Interviewer: What is the target, and what can be known about a binder for it? These are the two chains as they stand at the beginning.
Target, glycine–tRNA ligase alpha subunit: MTGEITYGLERLAMYIQGVDSVYDLVWSDGPLGKTTYGDVFHQNEVEQSTYNFEYADVDFLFTCFEQYEKEAQQLLALENPLPLPAYERILKAAHSFNLLDARKAISVTERQRYILRIRTLTKAVAEAYYASREALGFPMCNKEK
Starting binder, 63 residues: PPSFKNLSDFAEYLFRRARRSGNGSRLVGIALLLLAAAEDDDDDDDDEEFLVALRLAAAYFSQ

Structure prediction before any mutation:
């Protein structure tokens, strides 16, 4: 059994079960009653929060931010840039920053510098994505007619 | 071919397309990124709104 959730299947199940939130999906329906995705994921929320605020290694998080930033920059610098993988790296860098900030590991002055670095990457990815779609002639727009 | 004036115009198109698609969360995530980038150009310095926008984009893009 894997602990991995396949989001495509969950969205289909939401239509079948008539619910508006993935957490309201029935996970199992046994003799003791229904168990929803929300019931199952509560432990994950507790464990992730405990890691985030108590056990996360601050030096590891600073390293993660720098490596995700570096990788996003490298993906955008390719001859044929890969803006969507770069976007994923920015989101991971921003998450690392959020944990560092919540732990008060970043001074007020450094906080502004980190946010500026994230803003710079966000703009670069957005412009690279726009340029890549423009070069293709905005193919999704043509298919909507 | 179609064209767009700026990032905000393209983001609005992506939101409309996501509404018509039963599986459009990834498009919403991309649209939110484009809006976050466009707000940076409006001389708006609200860093907290920017960070909230990125957290929301991550939730949609990673679904």
């Amino acid at each position: 059994m894997t602990g991995e959730i396949t989001y495509g299947l969950e969205r289909l199940a939401m239509y079948i079960q008539g619910v508006d939130s993935v957490y309201d999906l029935v996970w199992s329906d046994g003799p003791l009653g229904k168990t929803t995705y929300g019931d199952v994921f509560h432990q994950n929320e507790v464990e992730q929060s405990t890691y985030n605020f108590e056990y996360a290694d601050v030096d590891f998080l600073f390293t993660c931010f720098e490596q995700y930033e570096k990788e996003a920059q490298q993906l955008l610098a390719l001859e044929n840039p890969l803006p969507l993988p770069a976007y994923e790296r920015i989101l991971k860098a921003a998450h690392s920053f959020n944990l560092l900030d919540a732990r008060k590991a970043i001074s007020v002055t450094e906080r502004q510098r980190y946010i500026l670095r994230i803003r710079t990457l966000t703009k670069a990815v957005a412009e690279a994505y726009y340029a890549s779609r423009e070069a293709l002639g905005f193919p999704m727009c043509n298919k909507e007619k | 071919p179609p064209s767009f004036k700026n990032l905000s115009d393209f983001a609005e198109y992506l939101f409309r397309r996501a509404r018509r698609s039963g599986n459009g969360s990834r498009l919403v995530g991309i649209a939110l990124l484009l809006l976050a980038a466009a707000e940076d150009d409006d001389d708006d310095d609200d860093d907290e709104e920017f960070l909230v926008a990125l957290r929301l984009a991550a939730a949609y893009f990673s679904q």

Designer: The target comes from Pseudomonadota, and the chain shown may be one domain of it. The enzyme it belongs to attaches glycine to its matching tRNA. Every structure and every verdict on binding here is computed; none is measured in a laboratory.

Interviewer: What does the site look like?

Designer: It is mostly helical, with a loop at one edge. Leu84, Leu91, Ile115, Val125 and Ala126 offer nonpolar surface, and Tyr87, Tyr129 and Tyr130 add aromatic rings. Arg111, Arg119 and Lys123 bring positive charge. The loop contributes Phe138, Met140 and Cys141, with the acidic Glu144 just beyond.

The starting binder is modelled as three helices. Helix 1 faces Tyr130 and the loop. Helix 2 lies against Tyr87, Thr122 and Ala126. Helix 3 runs past Ile115 and Leu91. Acids on helices 2 and 3 form salt bridges with the positive residues, while the binder's Arg17 and Arg20 pair with Glu144.

Interviewer: Take the starting binder as the template, then. The first mutant is F4G + F50L, one substitution at the start of helix 1 and one in helix 3.

Designer: Computed binding goes down, by a large margin, so the template stays. In the template, Phe4 sits against the target's Tyr130, Phe138 and Cys141, and its backbone hydrogen-bonds to Tyr130. Phe50 covers Ile115, Ile118, Arg119 and Thr122. For the mutant, the model cannot settle on a reliable placement, so there are no new contacts to read. Both substitutions remove an aromatic ring from the interface, which may be the cause, but the pair doesn't show which loss matters more.

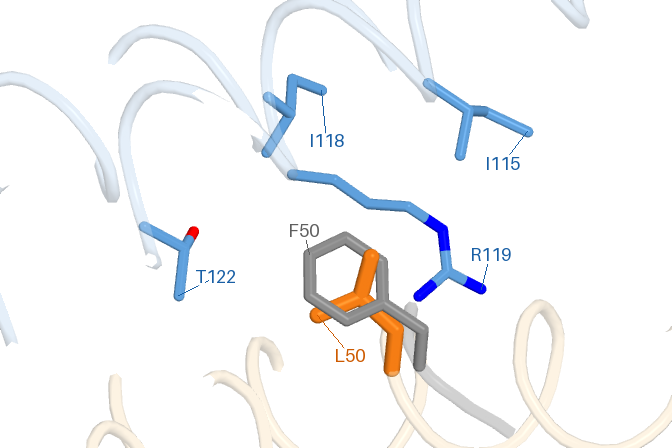
F50L laid onto the template's pose, with the old side chain in gray, the new one in orange and target residues Ile115, Ile118, Arg119 and Thr122 in blue. The close-ups each come from a single predicted structure, whose polar contacts are dashed; the text follows the consensus of the predictions, so the two can differ.

Interviewer: Next is F10Y + L33F: helix 1 gets a tyrosine for a phenylalanine, and helix 2 a phenylalanine for a leucine.

Designer: The modelled interaction gets plainly stronger, and this mutant becomes the template. Tyr10 keeps its contacts with the target's Tyr130, Arg133 and Phe138 but loses Tyr129. Phe33 holds on to Tyr87, Thr122, Val125 and Ala126, and adds Ile90. A likely reason is that the larger ring at 33 covers more of this nonpolar patch, though the two substitutions aren't separated. The gain comes even though Asp40 no longer forms its salt bridge with Arg119.

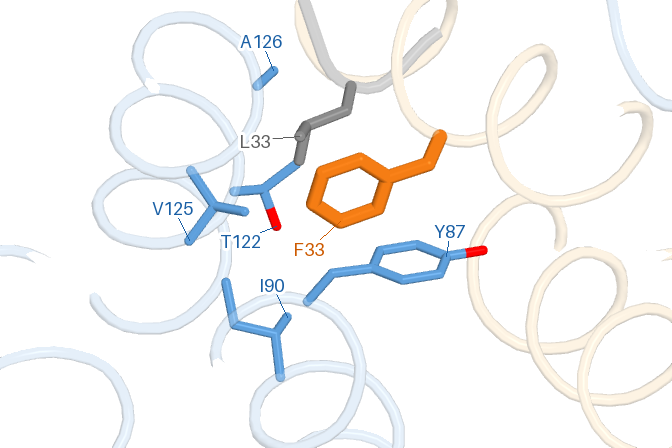
L33F, with target residues Tyr87, Ile90, Thr122, Val125 and Ala126.

Interviewer: Y13L comes next, a single substitution in helix 1, on the side facing the loop.

Designer: It leaves predicted binding about where it was, and the template is kept. Tyr13 rests on the target's Cys141 in the current template, and Leu13 does the same after a shift in the pose. Perhaps a nonpolar side chain of either kind is enough for that contact.

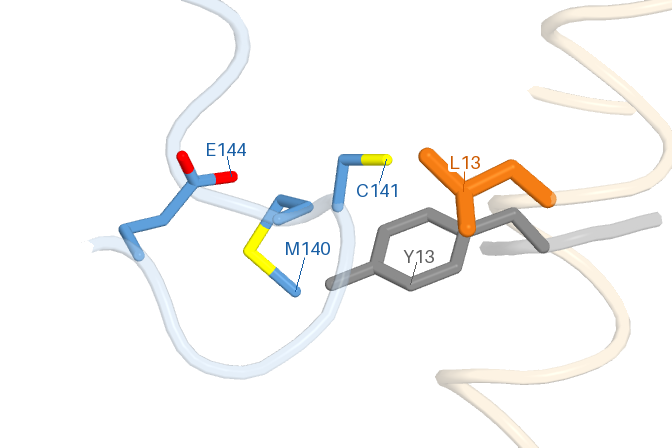
Y13L, with target residues Met140, Cys141 and Glu144.

Interviewer: What about L27P, at the beginning of helix 2?

Designer: By the model, this mutant is neither more nor less likely to bind, so the template holds. Leu27 touches Met140 of the target, and Pro27 has no lasting contact. The pose moves, and other residues make up new links: the backbone of Ser3 hydrogen-bonds to Lys143, Phe4 reaches Lys143, and the side chain of Tyr13 hydrogen-bonds to the backbone of Asn142. Pro2 loses Phe138 and Arg17 loses Met140. Those gains and losses may roughly cancel.

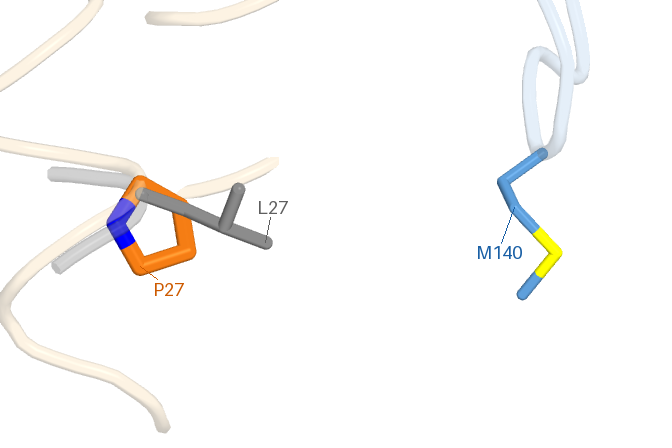
L27P, with target residue Met140.

Interviewer: D47E is a small step, one acid for another at the start of helix 3.

Designer: There is no real change in the computed binding, and the template stands. Asp47 lies against Ile115 and forms a salt bridge with Arg119. The longer Glu47 keeps the first contact but not the second. That suggests this one salt bridge isn't decisive in the model.

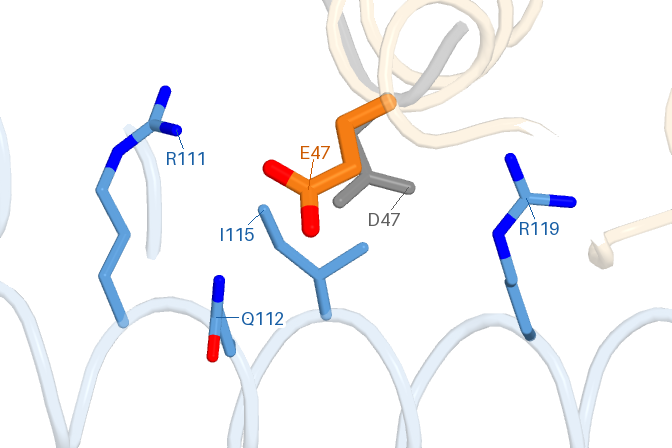
D47E, with target residues Arg111, Gln112, Ile115 and Arg119.

Interviewer: L32D puts a charge in the middle of helix 2.

Designer: It is predicted to destabilize the complex badly, and the template remains. Leu32 only grazes the target's Thr6, so lost contact there hardly accounts for so large a drop. With Asp32, the model finds no placement it can trust. One inference is that the leucine helps hold the binder's own helices together, where a negative charge would be unwelcome, but the target contacts can't confirm it.

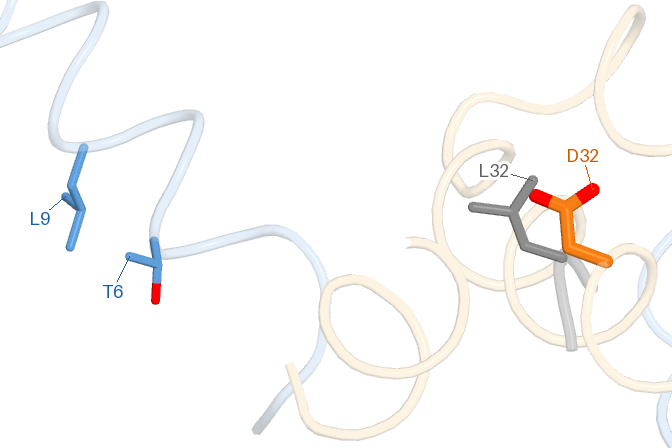
L32D, with target residues Thr6 and Leu9.

Interviewer: Now R55F + A59E, both in helix 3.

Designer: This mutant is less likely to bind, by the model, and is not carried forward. Phe55 touches more of the target than Arg55 does, adding Ala94 and His95 to Asn98. Glu59, like Ala59, has no lasting contact. The pose shifts, however. Leu54 gains Leu91 and Phe61 gains Leu84, while Tyr10 loses Arg133, Ile30 loses Tyr87, and the backbone hydrogen bond from Gly29 to Tyr87 disappears. A plausible reading is that the local gain at 55 doesn't repay the losses on helices 1 and 2.

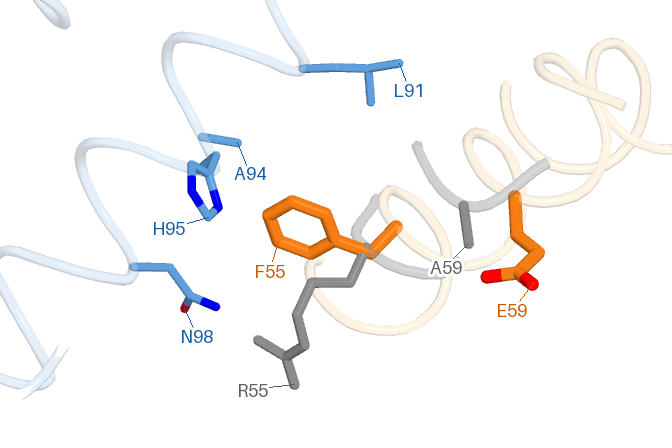
R55F + A59E, with target residues Leu91, Ala94, His95 and Asn98.

Interviewer: A37I + E49K: a larger nonpolar residue in helix 2, and a reversed charge in helix 3.

Designer: Computed binding goes down, and the template survives. That is surprising from the contacts alone. Ala37 touches Thr122, whereas Ile37 also reaches Lys123 and Ala126, and Asp40 regains its salt bridge with Arg119. Against that, Leu7 loses Ala126. Residue 49 has no lasting contact before or after. The contacts don't explain the result, and the pair leaves open which substitution is to blame.

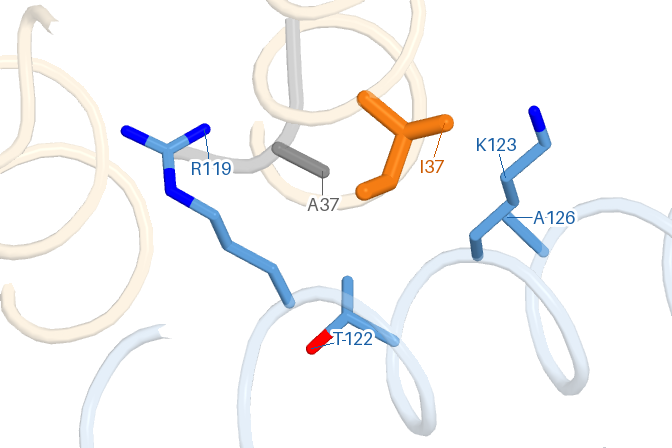
A37I, with target residues Arg119, Thr122, Lys123 and Ala126.

Interviewer: A57S is alone this time, in helix 3.

Designer: It is predicted to boost binding, a plain gain, and the mutant becomes the new template. Ala57 makes only slight contact with Tyr87 and Leu91 of the target, while Ser57 hydrogen-bonds to Tyr87. Since nothing else is substituted, the gain belongs to this residue, and the new polar link is the likely reason. It comes despite Ile30 losing Tyr87 and Phe61 losing Leu91.

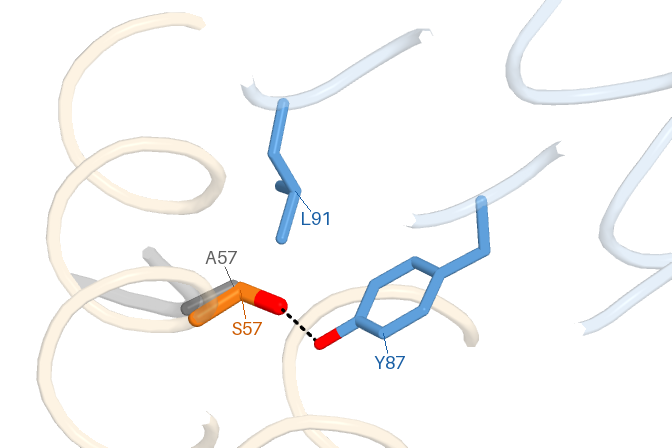
A57S, with target residues Tyr87 and Leu91.

Interviewer: And L14K + R17A, which moves a positive charge within helix 1?

Designer: The modelled interaction gets far weaker, so the template is unchanged. Arg17 has a salt bridge with the target's Glu144. Ala17 still touches that residue but has no charge to offer it. Leu14 has no lasting contact, and Lys14 just brushes Tyr129 and Met140. The pose shifts too, with Phe61 regaining Leu91. Losing the opposite charge at Glu144 probably hurts, though the lysine at 14 may share the blame.

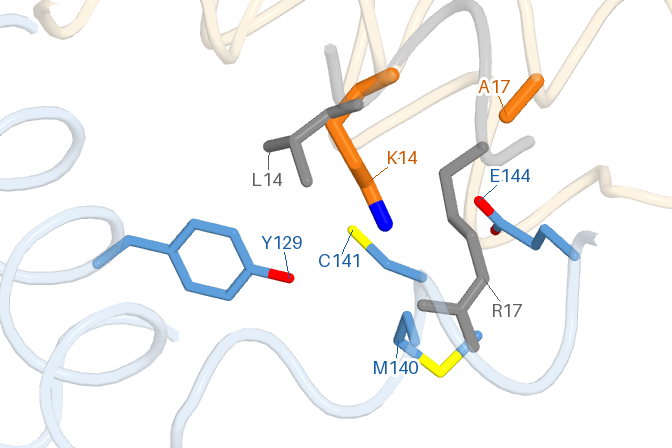
L14K + R17A, with target residues Tyr129, Met140, Cys141 and Glu144.

Interviewer: A37G + F50W returns to two positions already seen.

Designer: The prediction is essentially level, and the template is retained. Trp50 keeps the contacts Phe50 has with Ile118, Arg119 and Thr122, so one large aromatic seems able to stand in for another. Gly37 has only faint contact with Thr122, Lys123 and Ala126. Elsewhere, Arg55 gains a hydrogen bond to Asn98.

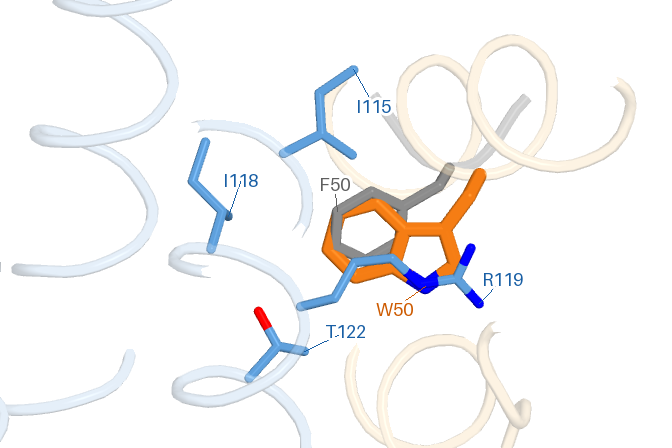
F50W, with target residues Ile115, Ile118, Arg119 and Thr122.

Interviewer: P2R is in the loop ahead of helix 1.

Designer: Predicted binding barely moves, and the template stays in place. Pro2 rests against the target's Phe138, and so does Arg2. The contact survives the swap, which fits the flat result.

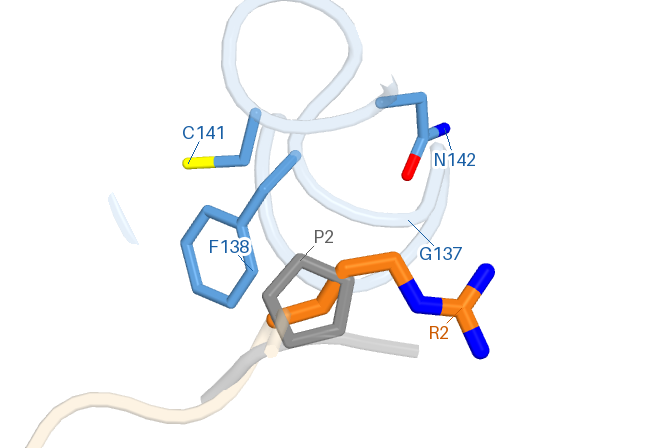
P2R, with target residues Gly137, Phe138, Cys141 and Asn142.

Interviewer: L7F + F33I puts a ring into helix 1 and takes one out of helix 2.

Designer: This one is predicted to diminish binding, and the template is kept. Phe7 holds the Ala126 and Tyr130 contacts of Leu7 and adds Glu127. At 33, the phenylalanine touches Tyr87, Ile90, Thr122, Val125 and Ala126, but the isoleucine keeps only Tyr87. Phe50 gains Ile115. The lost coverage at 33 is the likeliest cause, although the substitution at 7 can't be ruled out.

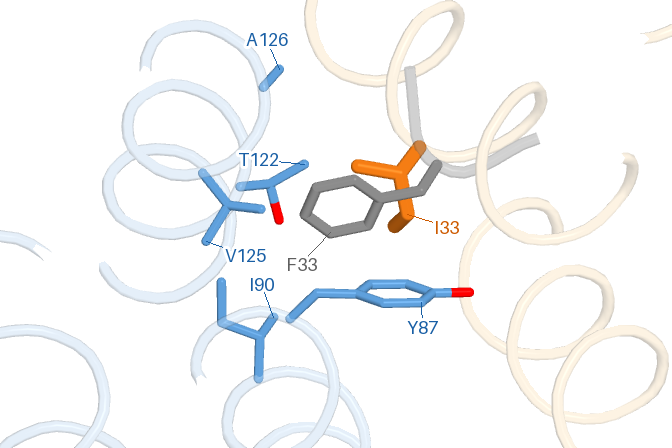
F33I, with target residues Tyr87, Ile90, Thr122, Val125 and Ala126.

Interviewer: I30R + L54E places one charge in helix 2 and another in helix 3.

Designer: The mutant is much less likely to bind, by the model, and the template holds. Ile30 lies against the target's Tyr129, while Arg30 has just a light touch on Leu84 and Tyr129. Leu54 lightly meets Leu91, Ala94, Ile118 and Thr122; Glu54 hydrogen-bonds to Thr122. The side chain of Tyr13 also gains hydrogen bonds to the backbone of Met140 and Cys141. Those polar gains evidently don't compensate, perhaps because both charges replace nonpolar side chains beside largely nonpolar surface.

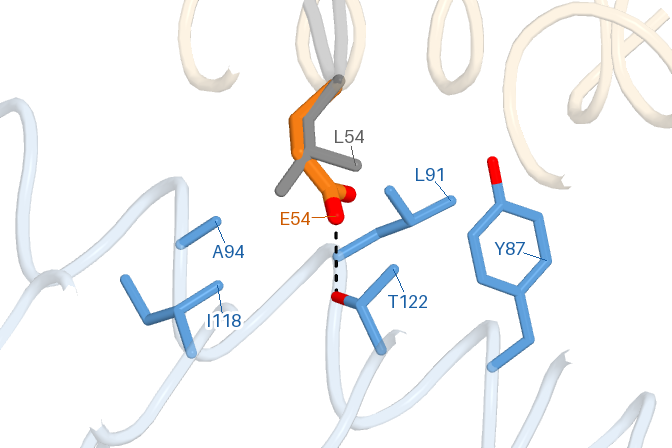
L54E, with target residues Tyr87, Leu91, Ala94, Ile118 and Thr122.

Interviewer: F4S + D46P: the first is at the start of helix 1, the second in the loop before helix 3.

Designer: It is predicted to stabilize the complex, a plain improvement, and it becomes the template. Phe4 gives up a good deal: its contacts with Tyr130 and Phe138, and its backbone hydrogen bond to Tyr130. Ser4 has no lasting contact. But the pose shifts, bringing Pro2 against Glu127 and Tyr130, and Asn6 against Tyr130. Residue 46 sits at the fringe of Arg119 either way. The new contacts may offset the lost ring, but they don't show which substitution brings the gain.

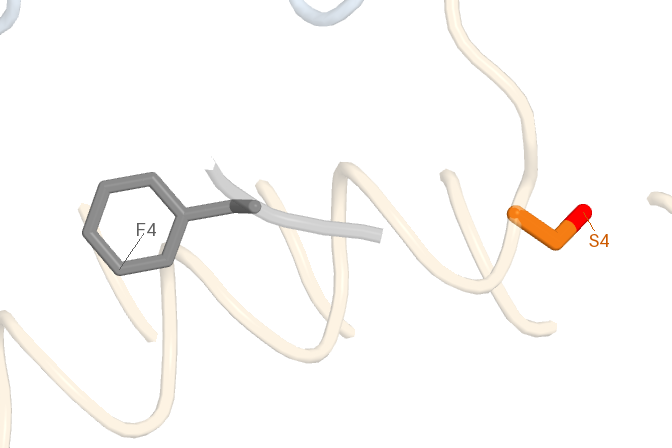
F4S, with the old binder laid onto the new pose and no target residue close enough to be drawn.

Interviewer: S62N is near the end of helix 3.

Designer: Computed binding stays put, and so does the template. Neither Ser62 nor Asn62 has a lasting contact with the target, so a flat result is unsurprising.

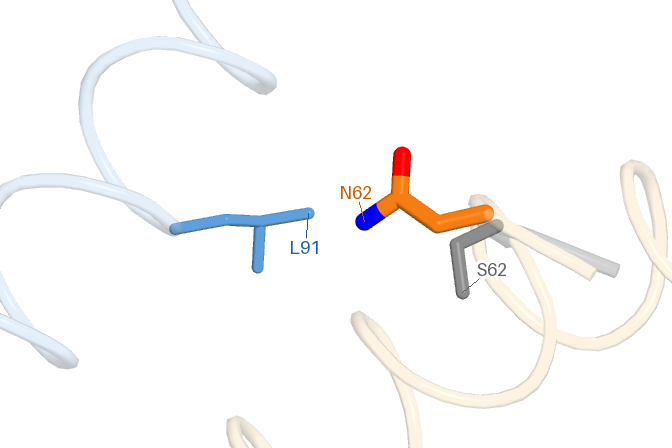
S62N, with target residue Leu91.

Interviewer: D40E + Y60F pairs a longer acid in helix 2 with the loss of a hydroxyl in helix 3.

Designer: No meaningful difference is predicted, and the template stands. Glu40 keeps the salt bridge of Asp40 with Arg119 and lies against that residue as well. Tyr60 touches the target's Leu9, and Phe60 loses that contact. Keeping the negative charge at 40 may matter more than its reach.

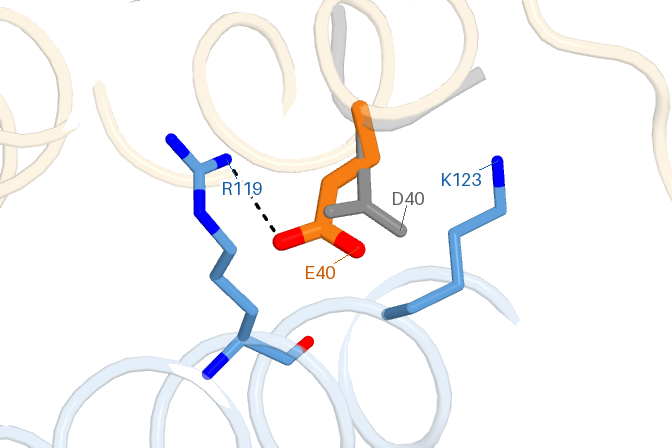
D40E, with target residues Arg119 and Lys123.

Interviewer: Where does that leave the design?

Designer: The best one is the F4S + D46P mutant, which also carries F10Y, L33F and A57S. The model ranks it far above the starting binder and is confident of its interface.
Final binder: PPSSKNLSDYAEYLFRRARRSGNGSRLVGIALFLLAAAEDDDDDDPDEEFLVALRLSAAYFSQ

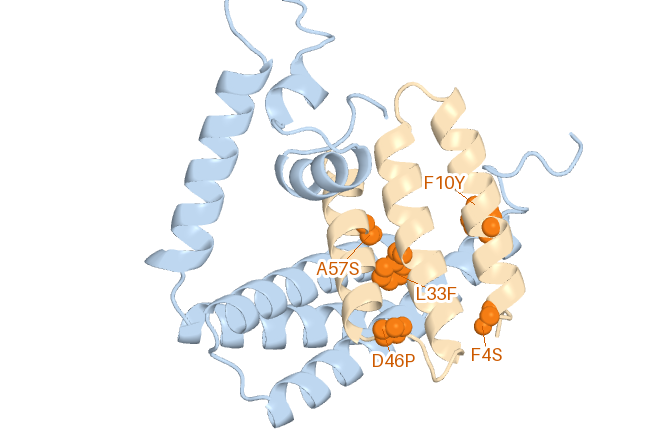
The whole final complex, with the target in pale blue, the binder in pale orange and the side chains that differ from the start as orange spheres.

Interviewer: So what does this target want from a binder?

Designer: The predictions favor a broad nonpolar face ringed by well-placed charges. At 33, they favor phenylalanine over leucine or isoleucine against Tyr87, Ile90, Val125 and Ala126, though each comparison includes a second substitution. At 50, phenylalanine and tryptophan both serve beside Ile118 and Thr122, while leucine appears only in a mutant that fares far worse. Nonpolar residues also look preferable at 30 and 54, where charges arrive together and the prediction collapses.

Serine at 57, hydrogen-bonding to Tyr87, is the clearest polar gain, because it is tested alone. Arginine at 17 seems worth keeping opposite Glu144, with some doubt because 14 changes too. Acids at 40, 41, 47 and 48 suit Arg119, Lys123 and Arg111, but the exact acid at 40 or 47 makes little difference.

Interviewer: And what should be avoided?

Designer: Mainly a charge at 32, which is predicted to be very damaging even though that residue hardly meets the target. More contact isn't a safe guide either: the mutants with Phe55 and Ile37 touch more of the target at those positions, yet are predicted to bind less well. Positions 2, 13, 27 and 62 tolerate the single substitutions tried. Position 4 depends on its surroundings: losing its phenylalanine accompanies a steep drop in one pair and an improvement in another, so the ring there isn't essential in the final setting.